# Strand pairing on a Paenibacillus DUF4279 domain: one minibinder, substitution by substitution

Target, a DUF4279 domain-containing protein from Paenibacillus: MSLLSGACSLLIRGEGLDKESIDNNLKITHTGYIIKGQSIKHSKITAPKDVWTYEMKFQQDEKPSTVLRNLIMKLIPVKNYLYDDKFEDICIRMYLQSEWAQMYFDLSAAIIKVLAELNIRFEVSILSWGGVQE

Starting minibinder, 84 residues: MLRIVLDADGRFRVFLDSGPPLAVRIIYDPKKNTLTVDMYELRPGKKPKLLFKSVPFRLDPDTTEVVFEVQVGDGKVRVEKRVR

Structure prediction before any mutation:
């Protein structure tokens, strides 16, 4: 298994979300949708809110920064829609996974400026399995 | 070691070089202009062990470079801010 995999996602949480309306206003088709009350596990825990997800998985040989840039550039023209009060929480999430202990990524100043302009919480989740590359 | 660097031109870099399996979460809150870092060791069949949880670190607009460095295993944290 190679070095780095993952995805960049836009996550929108709320109650009574209209997934088709969100798709249309963002000009982005969701890749996942969870309905409030949907069963999560055998533990009978249910989803506390609706969750609209658009996930962009890293393609073979793509840099995480390229995928993130592509996502956030889609959001800039529609950023005012994202500030609608009906959305209880909005997050841009970058998920990175490596089987190895060693990993690296960077984000250019241009990307950081766009993230700041969007004024949306940005989260990086890293999962490293600690292997040693020979 | 986890090393997070925001340098003078605003470039954001992350380096990770550790032995044990880790879960790391880095959160940028643009409203407060803060960074938060959580780090857990993953242990098969056990709860993740908290290795490090920062307080939110406020980014200073006068800062030319911020280095947030966490040494895995020793629990040491170094945050260095440089001003032009």
């Amino acid at each position: 298994m190679s070095l780095l995999s993952g995805a960049c996602s836009l996550l929108i949480r709320g109650e009574g979300l209209d997934k088709e309306s969100i798709d249309n206003n963002l000009k982005i088709t969701h890749t996942g949708y969870i309905i409030k009350g949907q069963s999560i596990k055998h533990s009978k825990i249910t989803a506390p809110k609706d969750v609209w997800t658009y996930e962009m998985k890293f393609q073979q040989d793509e840099k995480p920064s390229t995928v993130l840039r592509n996502l956030i550039m889609k959001l800039i023209p529609v950023k005012n829609y994202l500030y609608d009060d009906k959305f209880e929480d909005i997050c841009i999430r970058m998920y990175l996974q490596s089987e190895w202990a060693q990993m690296y990524f960077d984000l250019s100043a241009a990307i950081i400026k766009v993230l700041a302009e969007l004024n949306i919480r940005f989260e990086v989740s890293i999962l490293s399995w600690g292997g040693v590359q020979e | 070691m986890l090393r997070i660097v925001l340098d003078a031109d605003g470039r954001f870099r992350v380096f990770l070089d550790s032995g044990p399996p880790l879960a790391v979460r880095i959160i940028y809150d643009p409203k407060k202009n803060t960074l938060t870092v959580d780090m857990y060791e993953l242990r098969p069949g056990k709860k993740p062990k908290l290795l490090f949880k920062s307080v939110p670190f406020r980014l200073d607009p006068d800062t030319t470079e911020v280095v947030f460095e966490v040494q895995v295993g020793d629990g040491k944290v170094r945050v260095e801010k440089r001003v032009r």

The site is largely the edges of two target strands, Q102 to L107 and F122 to S128, plus nearby loops and A109 and I112 on a helix. Binder strand 2 lay along the first: the backbones of F12, V14, L16 and S18 hydrogen-bonded to those of L107, F105, M103 and A101. Binder strand 3 lay along the second, with the backbones of L22, V24, I26 and Y28 bonded to S128, I126, V124 and F122. Around this pairing, R11 made a salt bridge with D106, F15 packed on Y104, and L42 packed on L127 and W129.

Every effect below rests on how a structure prediction model scored the interface; poses and outcomes alike were computed, not measured. Each trial made its substitutions together on the running best.

## Trial 1: positions 9, 12 and 42

The substitutions were D to P at position 9 (loop), F to L at position 12 (strand 2) and L to A at position 42 (loop). Predicted affinity was lower, so the start remained the running best. P9 gained packing on the target's A109, and L12 kept its backbone bond and its packing on L107 but lost F105 and I112. A42 hardly reached L127 and W129. The smaller side chain at 42 plausibly cost greasy contact, though the trio was not separated.

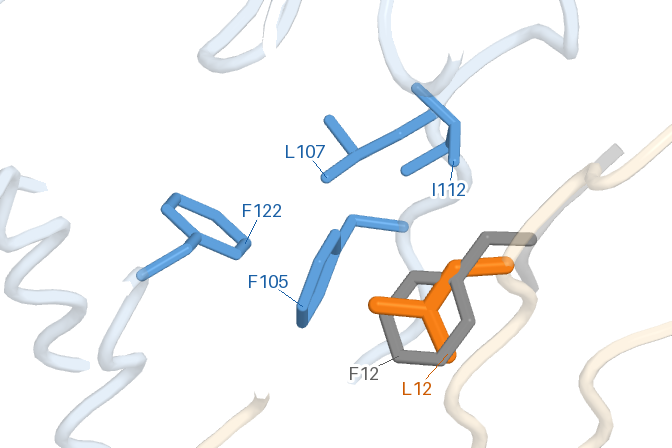
F to L at position 12, with the old side chain in gray, the new one in orange and target residues F105, L107, I112 and F122 in blue. Each close-up shows one of several predicted models, with close polar atoms joined by dashes; the discussion ignores those that don't recur across predictions.

## Trial 2: positions 15, 23 and 26

Here F became A at position 15 (strand 2), A became W at position 23 and I became N at position 26 (both strand 3). Together they were predicted to be very harmful, and the running best was kept. F15 had packed on Y104 and I26 on V124, while A23 had sat near I126 with little contact. The model did not settle on a pose for the variant, so its new contacts can't be read. One likely factor is polar N replacing greasy I beside V124.

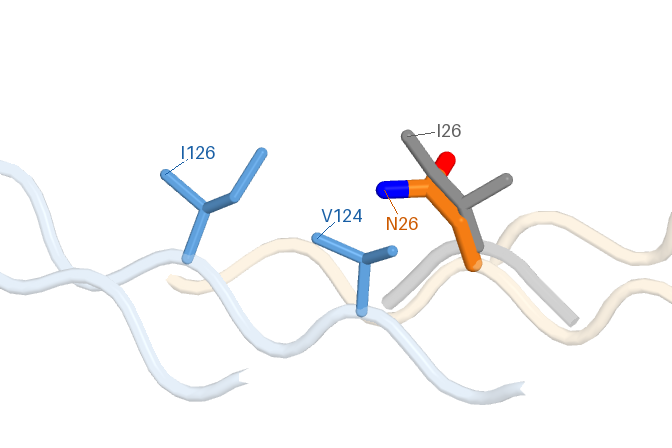
I to N at position 26, near target residues V124 and I126.

## Trial 3: positions 27, 28 and 42

I to S at position 27 and Y to E at position 28, both on strand 3, came with L to M at position 42 in the loop. Computed binding went down sharply; nothing was carried forward. Before the change, I27 packed on R121 and E123, the backbone of Y28 paired with F122, and L42 covered L127 and W129. The new pose was too uncertain to interpret. A charged E next to aromatic F122 is a reasonable suspect, but only a suspect.

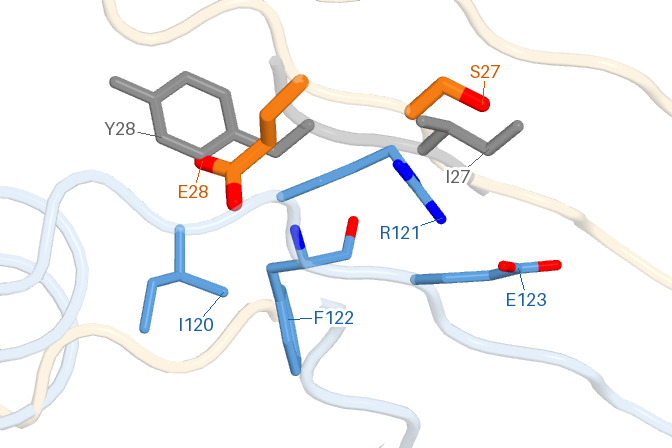
Y to E at position 28 and I to S at position 27, laid onto the earlier design's pose, with target residues I120, R121, F122 and E123.

## Trial 4: positions 25, 30 and 42

The set was R to I at position 25 (strand 3), P to N at position 30 and L to Y at position 42 (both loop). It was predicted to be harmful, and the running best stood. I25 now packed on E123. N30 gave up P30's packing on N119 and I120 for side-chain hydrogen bonds to the backbones of L115 and I120. Y42 still packed on L127 and W129, K31 and P44 picked up contacts with N119 and W129, and F12 lost F105. With gains and losses this mixed, the contacts don't explain the drop.

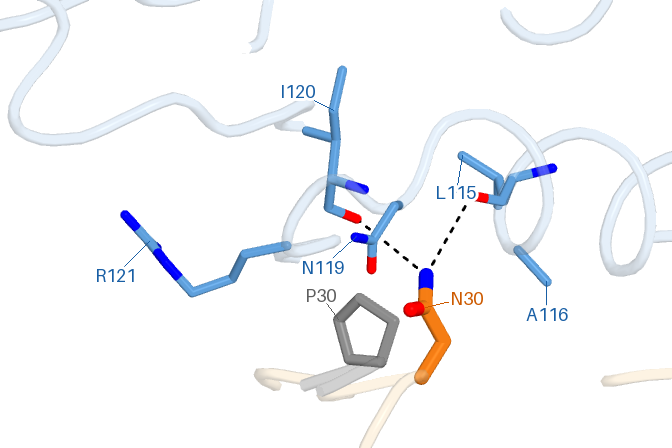
P to N at position 30, with target residues L115, A116, N119, I120 and R121.

## Trial 5: positions 16, 22 and 26

L became F at position 16 (strand 2), L became F at position 22 and I became A at position 26 (both strand 3). Predicted affinity was far lower, and the running best did not change. All three residues had backbone bonds to the target, at M103, S128 and V124 respectively, and L16 and I26 also packed there. No dependable pose emerged for the variant. Changing side-chain size at three pairing positions at once may have been too much; which one mattered is unknown.

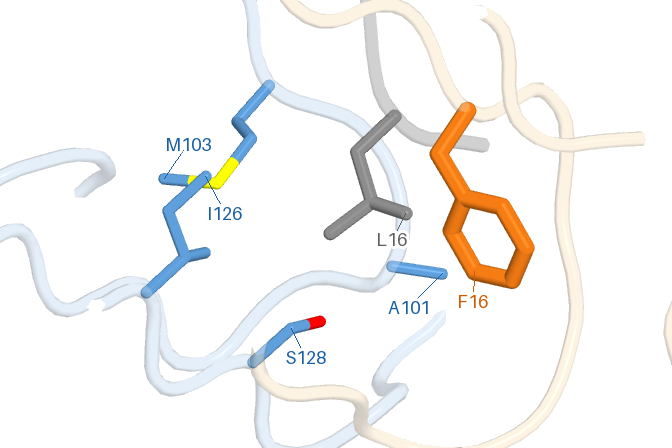
L to F at position 16, laid onto the earlier design's pose, with target residues A101, M103, I126 and S128.

## Trial 6: positions 17, 20 and 28

These substitutions were D to Y at position 17 (strand 2), P to A at position 20 (loop) and Y to L at position 28 (strand 3). Computed binding went up, and all three were carried forward. Y17 packed on A101 as well as Q102, where D17 had packed on Q102 only. A20 remained a marginal neighbor of the S128 to G130 stretch. L28 kept the backbone bond to F122 and added packing on it, while I26 lost its packing on V124. Greasy L against aromatic F122 probably helped, though the trial can't isolate it.

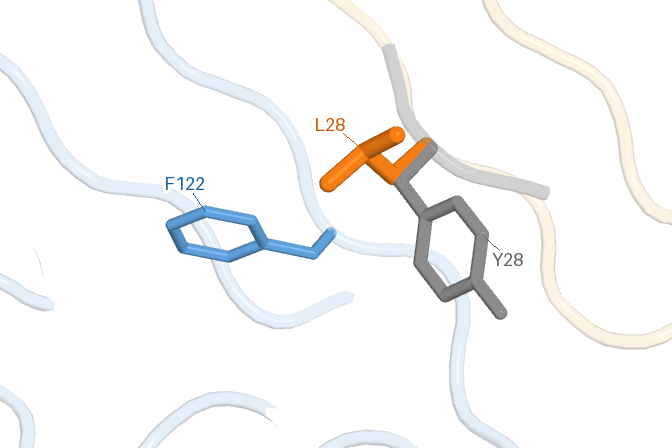
Y to L at position 28, beside target residue F122.

## Trial 7: positions 15, 26 and 29

F to Y at position 15 (strand 2) was combined with I to R at position 26 and D to Q at position 29 (both strand 3). The combination was predicted to be very harmful and was dropped. In the running best, F15 packed on Y104, I26 held its backbone bond to V124, and D29 only grazed R121. The variant's pose was unreliable. Large, charged R in place of greasy I near V124 is a plausible cause, but F15 changed too.

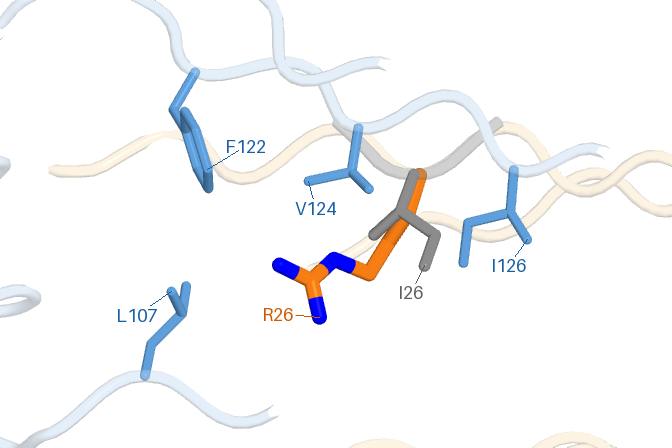
I to R at position 26, with target residues L107, F122, V124 and I126.

## Trial 8: positions 18, 19 and 22

S to I at position 18 and G to P at position 19, both in the loop after strand 2, joined L to V at position 22, at the start of strand 3. Predicted affinity was higher, and the trio entered the running best. I18 and V22 kept the backbone bonds to A101 and S128, and P19 stayed at the fringe near A101, G130 and V132. The contacts hardly moved, so they don't explain the gain.

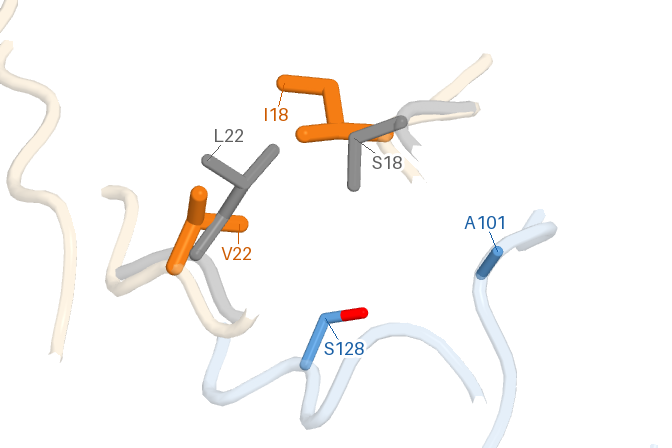
L to V at position 22 and S to I at position 18, with target residues A101 and S128.

## Trial 9: positions 11, 23 and 25

R became E at position 11 (strand 2), A became F at position 23 and R became N at position 25 (both strand 3). The set was predicted to be harmless but no improvement, so the running best stayed. E11 replaced a salt bridge with D106 by two like charges close together. F23 packed on S125, I126 and L127, and N25 hydrogen-bonded to S125. These new contacts may have offset the lost charge pair.

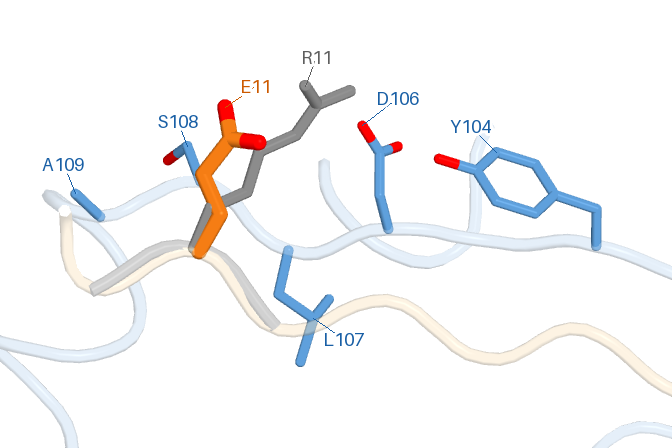
R to E at position 11, with target residues Y104, D106, L107, S108 and A109.

## Trial 10: positions 10, 21 and 28

The changes were G to P at position 10 (strand 2), P to S at position 21 (loop) and L to F at position 28 (strand 3). Computed binding went down, and none was kept. P10 gained packing on I112. S21 still packed on W129 and added a side-chain hydrogen bond to its backbone. F28 kept the backbone bond to F122 but lost the packing on it, which may be part of the cost.

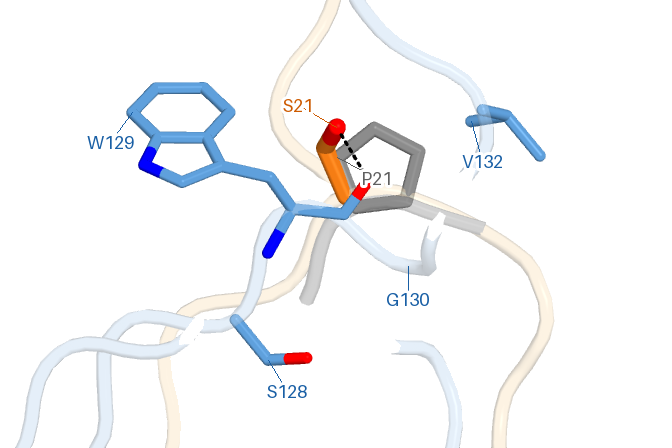
P to S at position 21, with target residues S128, W129, G130 and V132.

## Trial 11: positions 11, 44 and 53

R to E at position 11 (strand 2) returned, this time with P to R at position 44 (loop) and K to A at position 53 (strand 5). Predicted affinity was about the same, and the running best was unchanged. Positions 44 and 53 had no steady target contact before or after. E11 again put like charge near D106, while F15 gained packing on Q102. With so little compensation in view, the salt bridge from R11 probably counts for little in the prediction.

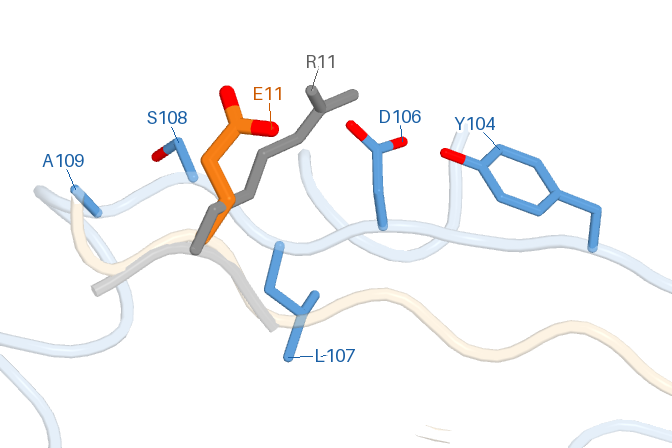
R to E at position 11, in a variant also changed at positions 44 and 53, with target residues Y104, D106, L107, S108 and A109.

## Trial 12: positions 12, 24 and 26

F became P at position 12 (strand 2), V became A at position 24 and I became V at position 26 (both strand 3). The trio was predicted to be very harmful, and the running best held. F12 had packed on F105, L107 and I112, and all three residues had backbone bonds to the target. The variant gave no trustworthy pose. Proline generally fits poorly within a strand, so P12 is the likeliest culprit, though not a proven one.

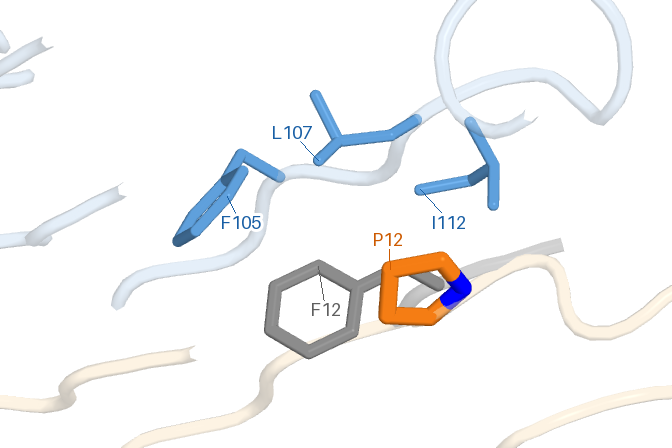
F to P at position 12, with target residues F105, L107 and I112.

## Trial 13: positions 17, 23 and 44

Y went back to D at position 17 (strand 2), alongside A to F at position 23 (strand 3) and P to R at position 44 (loop). Computed binding stayed level, so the running best kept Y17. D17 packed on Q102 and hydrogen-bonded to it, but lost A101. F23 packed on S125, I126 and L127, R25 formed a salt bridge with E123, and R44 touched nothing steadily. Polar D17 suits polar Q102, and the new strand 3 contacts may also have compensated.

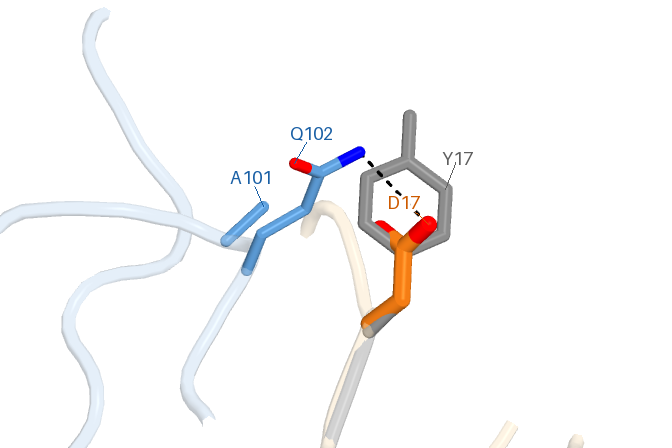
Y to D at position 17, with target residues A101 and Q102.

## Trial 14: positions 11, 12 and 25

This set was R to K at position 11, F to L at position 12 (both strand 2) and R to N at position 25 (strand 3). It was predicted to be harmless, with no gain to carry forward. K11 kept the positive charge and the salt bridge with D106. L12 lost F105 but held L107, I112 and its backbone bond, and N25 hydrogen-bonded to S125. Like charge and greasy character were preserved at 11 and 12, which probably explains the tolerance.

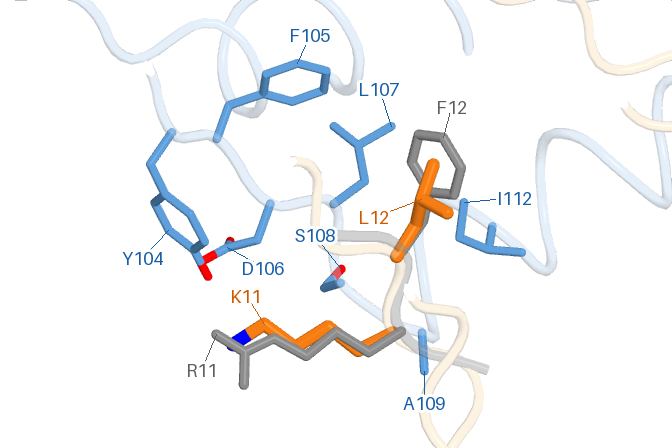
F to L at position 12 and R to K at position 11, with target residues Y104, F105, D106, L107, S108, A109 and I112.

## Trial 15: positions 12, 14 and 20

F to W at position 12 and V to W at position 14, both on strand 2, came with A to V at position 20 in the loop. Predicted affinity barely moved, and the running best stayed in place. Both tryptophans kept their backbone bonds. W12 packed on I112 but no longer on F105 or L107, whereas W14 packed on F105, L107 and V124. The larger aromatic at 14 may have made up for what 12 lost; V20 remained peripheral.

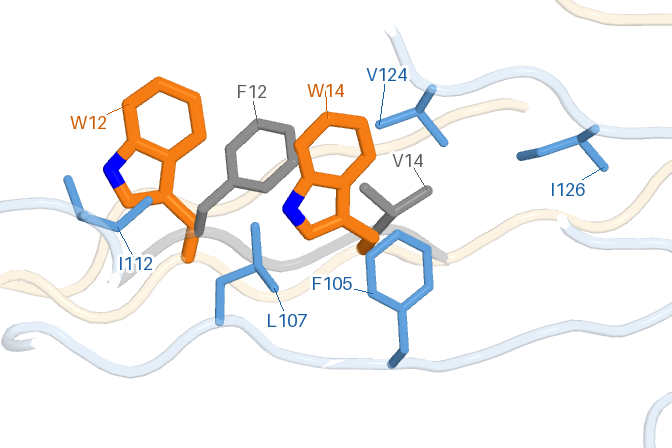
V to W at position 14 and F to W at position 12, with target residues F105, L107, I112, V124 and I126.

## Trial 16: positions 13, 16 and 26

R became L at position 13, L became E at position 16 (both strand 2) and I became L at position 26 (strand 3). Computed binding went down steeply, and the running best was retained. L26 kept both its backbone bond and its packing on V124. E16 lost the backbone bond to M103, L13 left D106 for F105, R11 lost its salt bridge and F12 lost F105. Charged E in place of greasy L at 16 probably contributed to the disrupted strand 2.

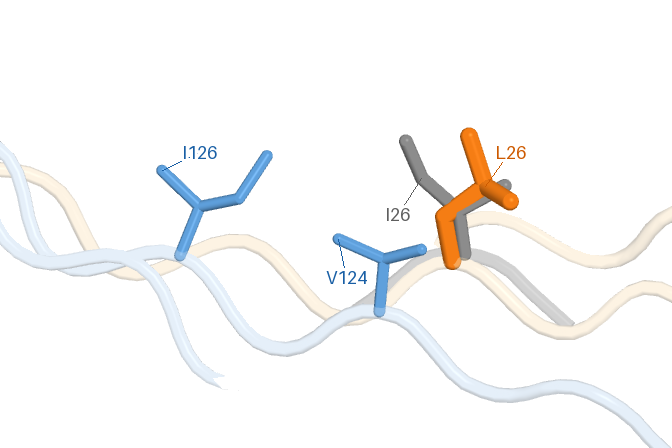
I to L at position 26, with target residues V124 and I126.

## The overall best

The design standing after trial 8 was the overall best, with Y17, I18, P19, A20, V22 and L28 replacing the starting residues. Its predicted affinity was far higher than the start's.

Sequence of the overall best: MLRIVLDADGRFRVFLYIPAPVAVRIILDPKKNTLTVDMYELRPGKKPKLLFKSVPFRLDPDTTEVVFEVQVGDGKVRVEKRVR

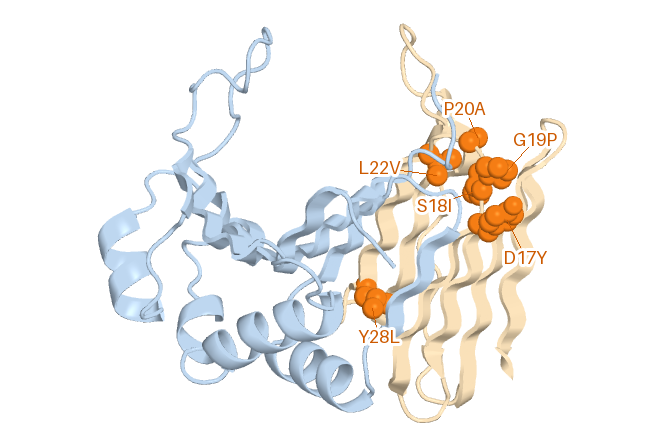
The whole final complex, with the target in pale blue, the binder in pale orange and the side chains that differ from the start as orange spheres.

## What this target wants from a binder

The predictions favor two binder strands whose backbones pair with A101 to L107 and F122 to S128. Greasy side chains suit most of that pairing: L at 16, V at 22 and 24, I at 26, and L at 28 against F122. Every set that altered 26 fell sharply, even with V or L there, but other pairing positions always changed too, so the need for I itself is unproven. F15 against Y104 carries the same doubt, since it never changed without 26.

Position 12 tolerated L and W in some company, and 14 tolerated W. Position 17 accepted Y or D beside Q102. A positive charge at 11 can meet D106, yet the predictions barely missed it. Position 23 has room for F, and 25 accepted N. At the edges, P21, P30 and L42 are best left alone for now: every set that changed them scored lower, though never with the cause isolated.

What the predictions advise against is charged or polar side chains at 16, 26 and 28, and proline inside the pairing strands, with the caution that these changes were only ever tested in groups.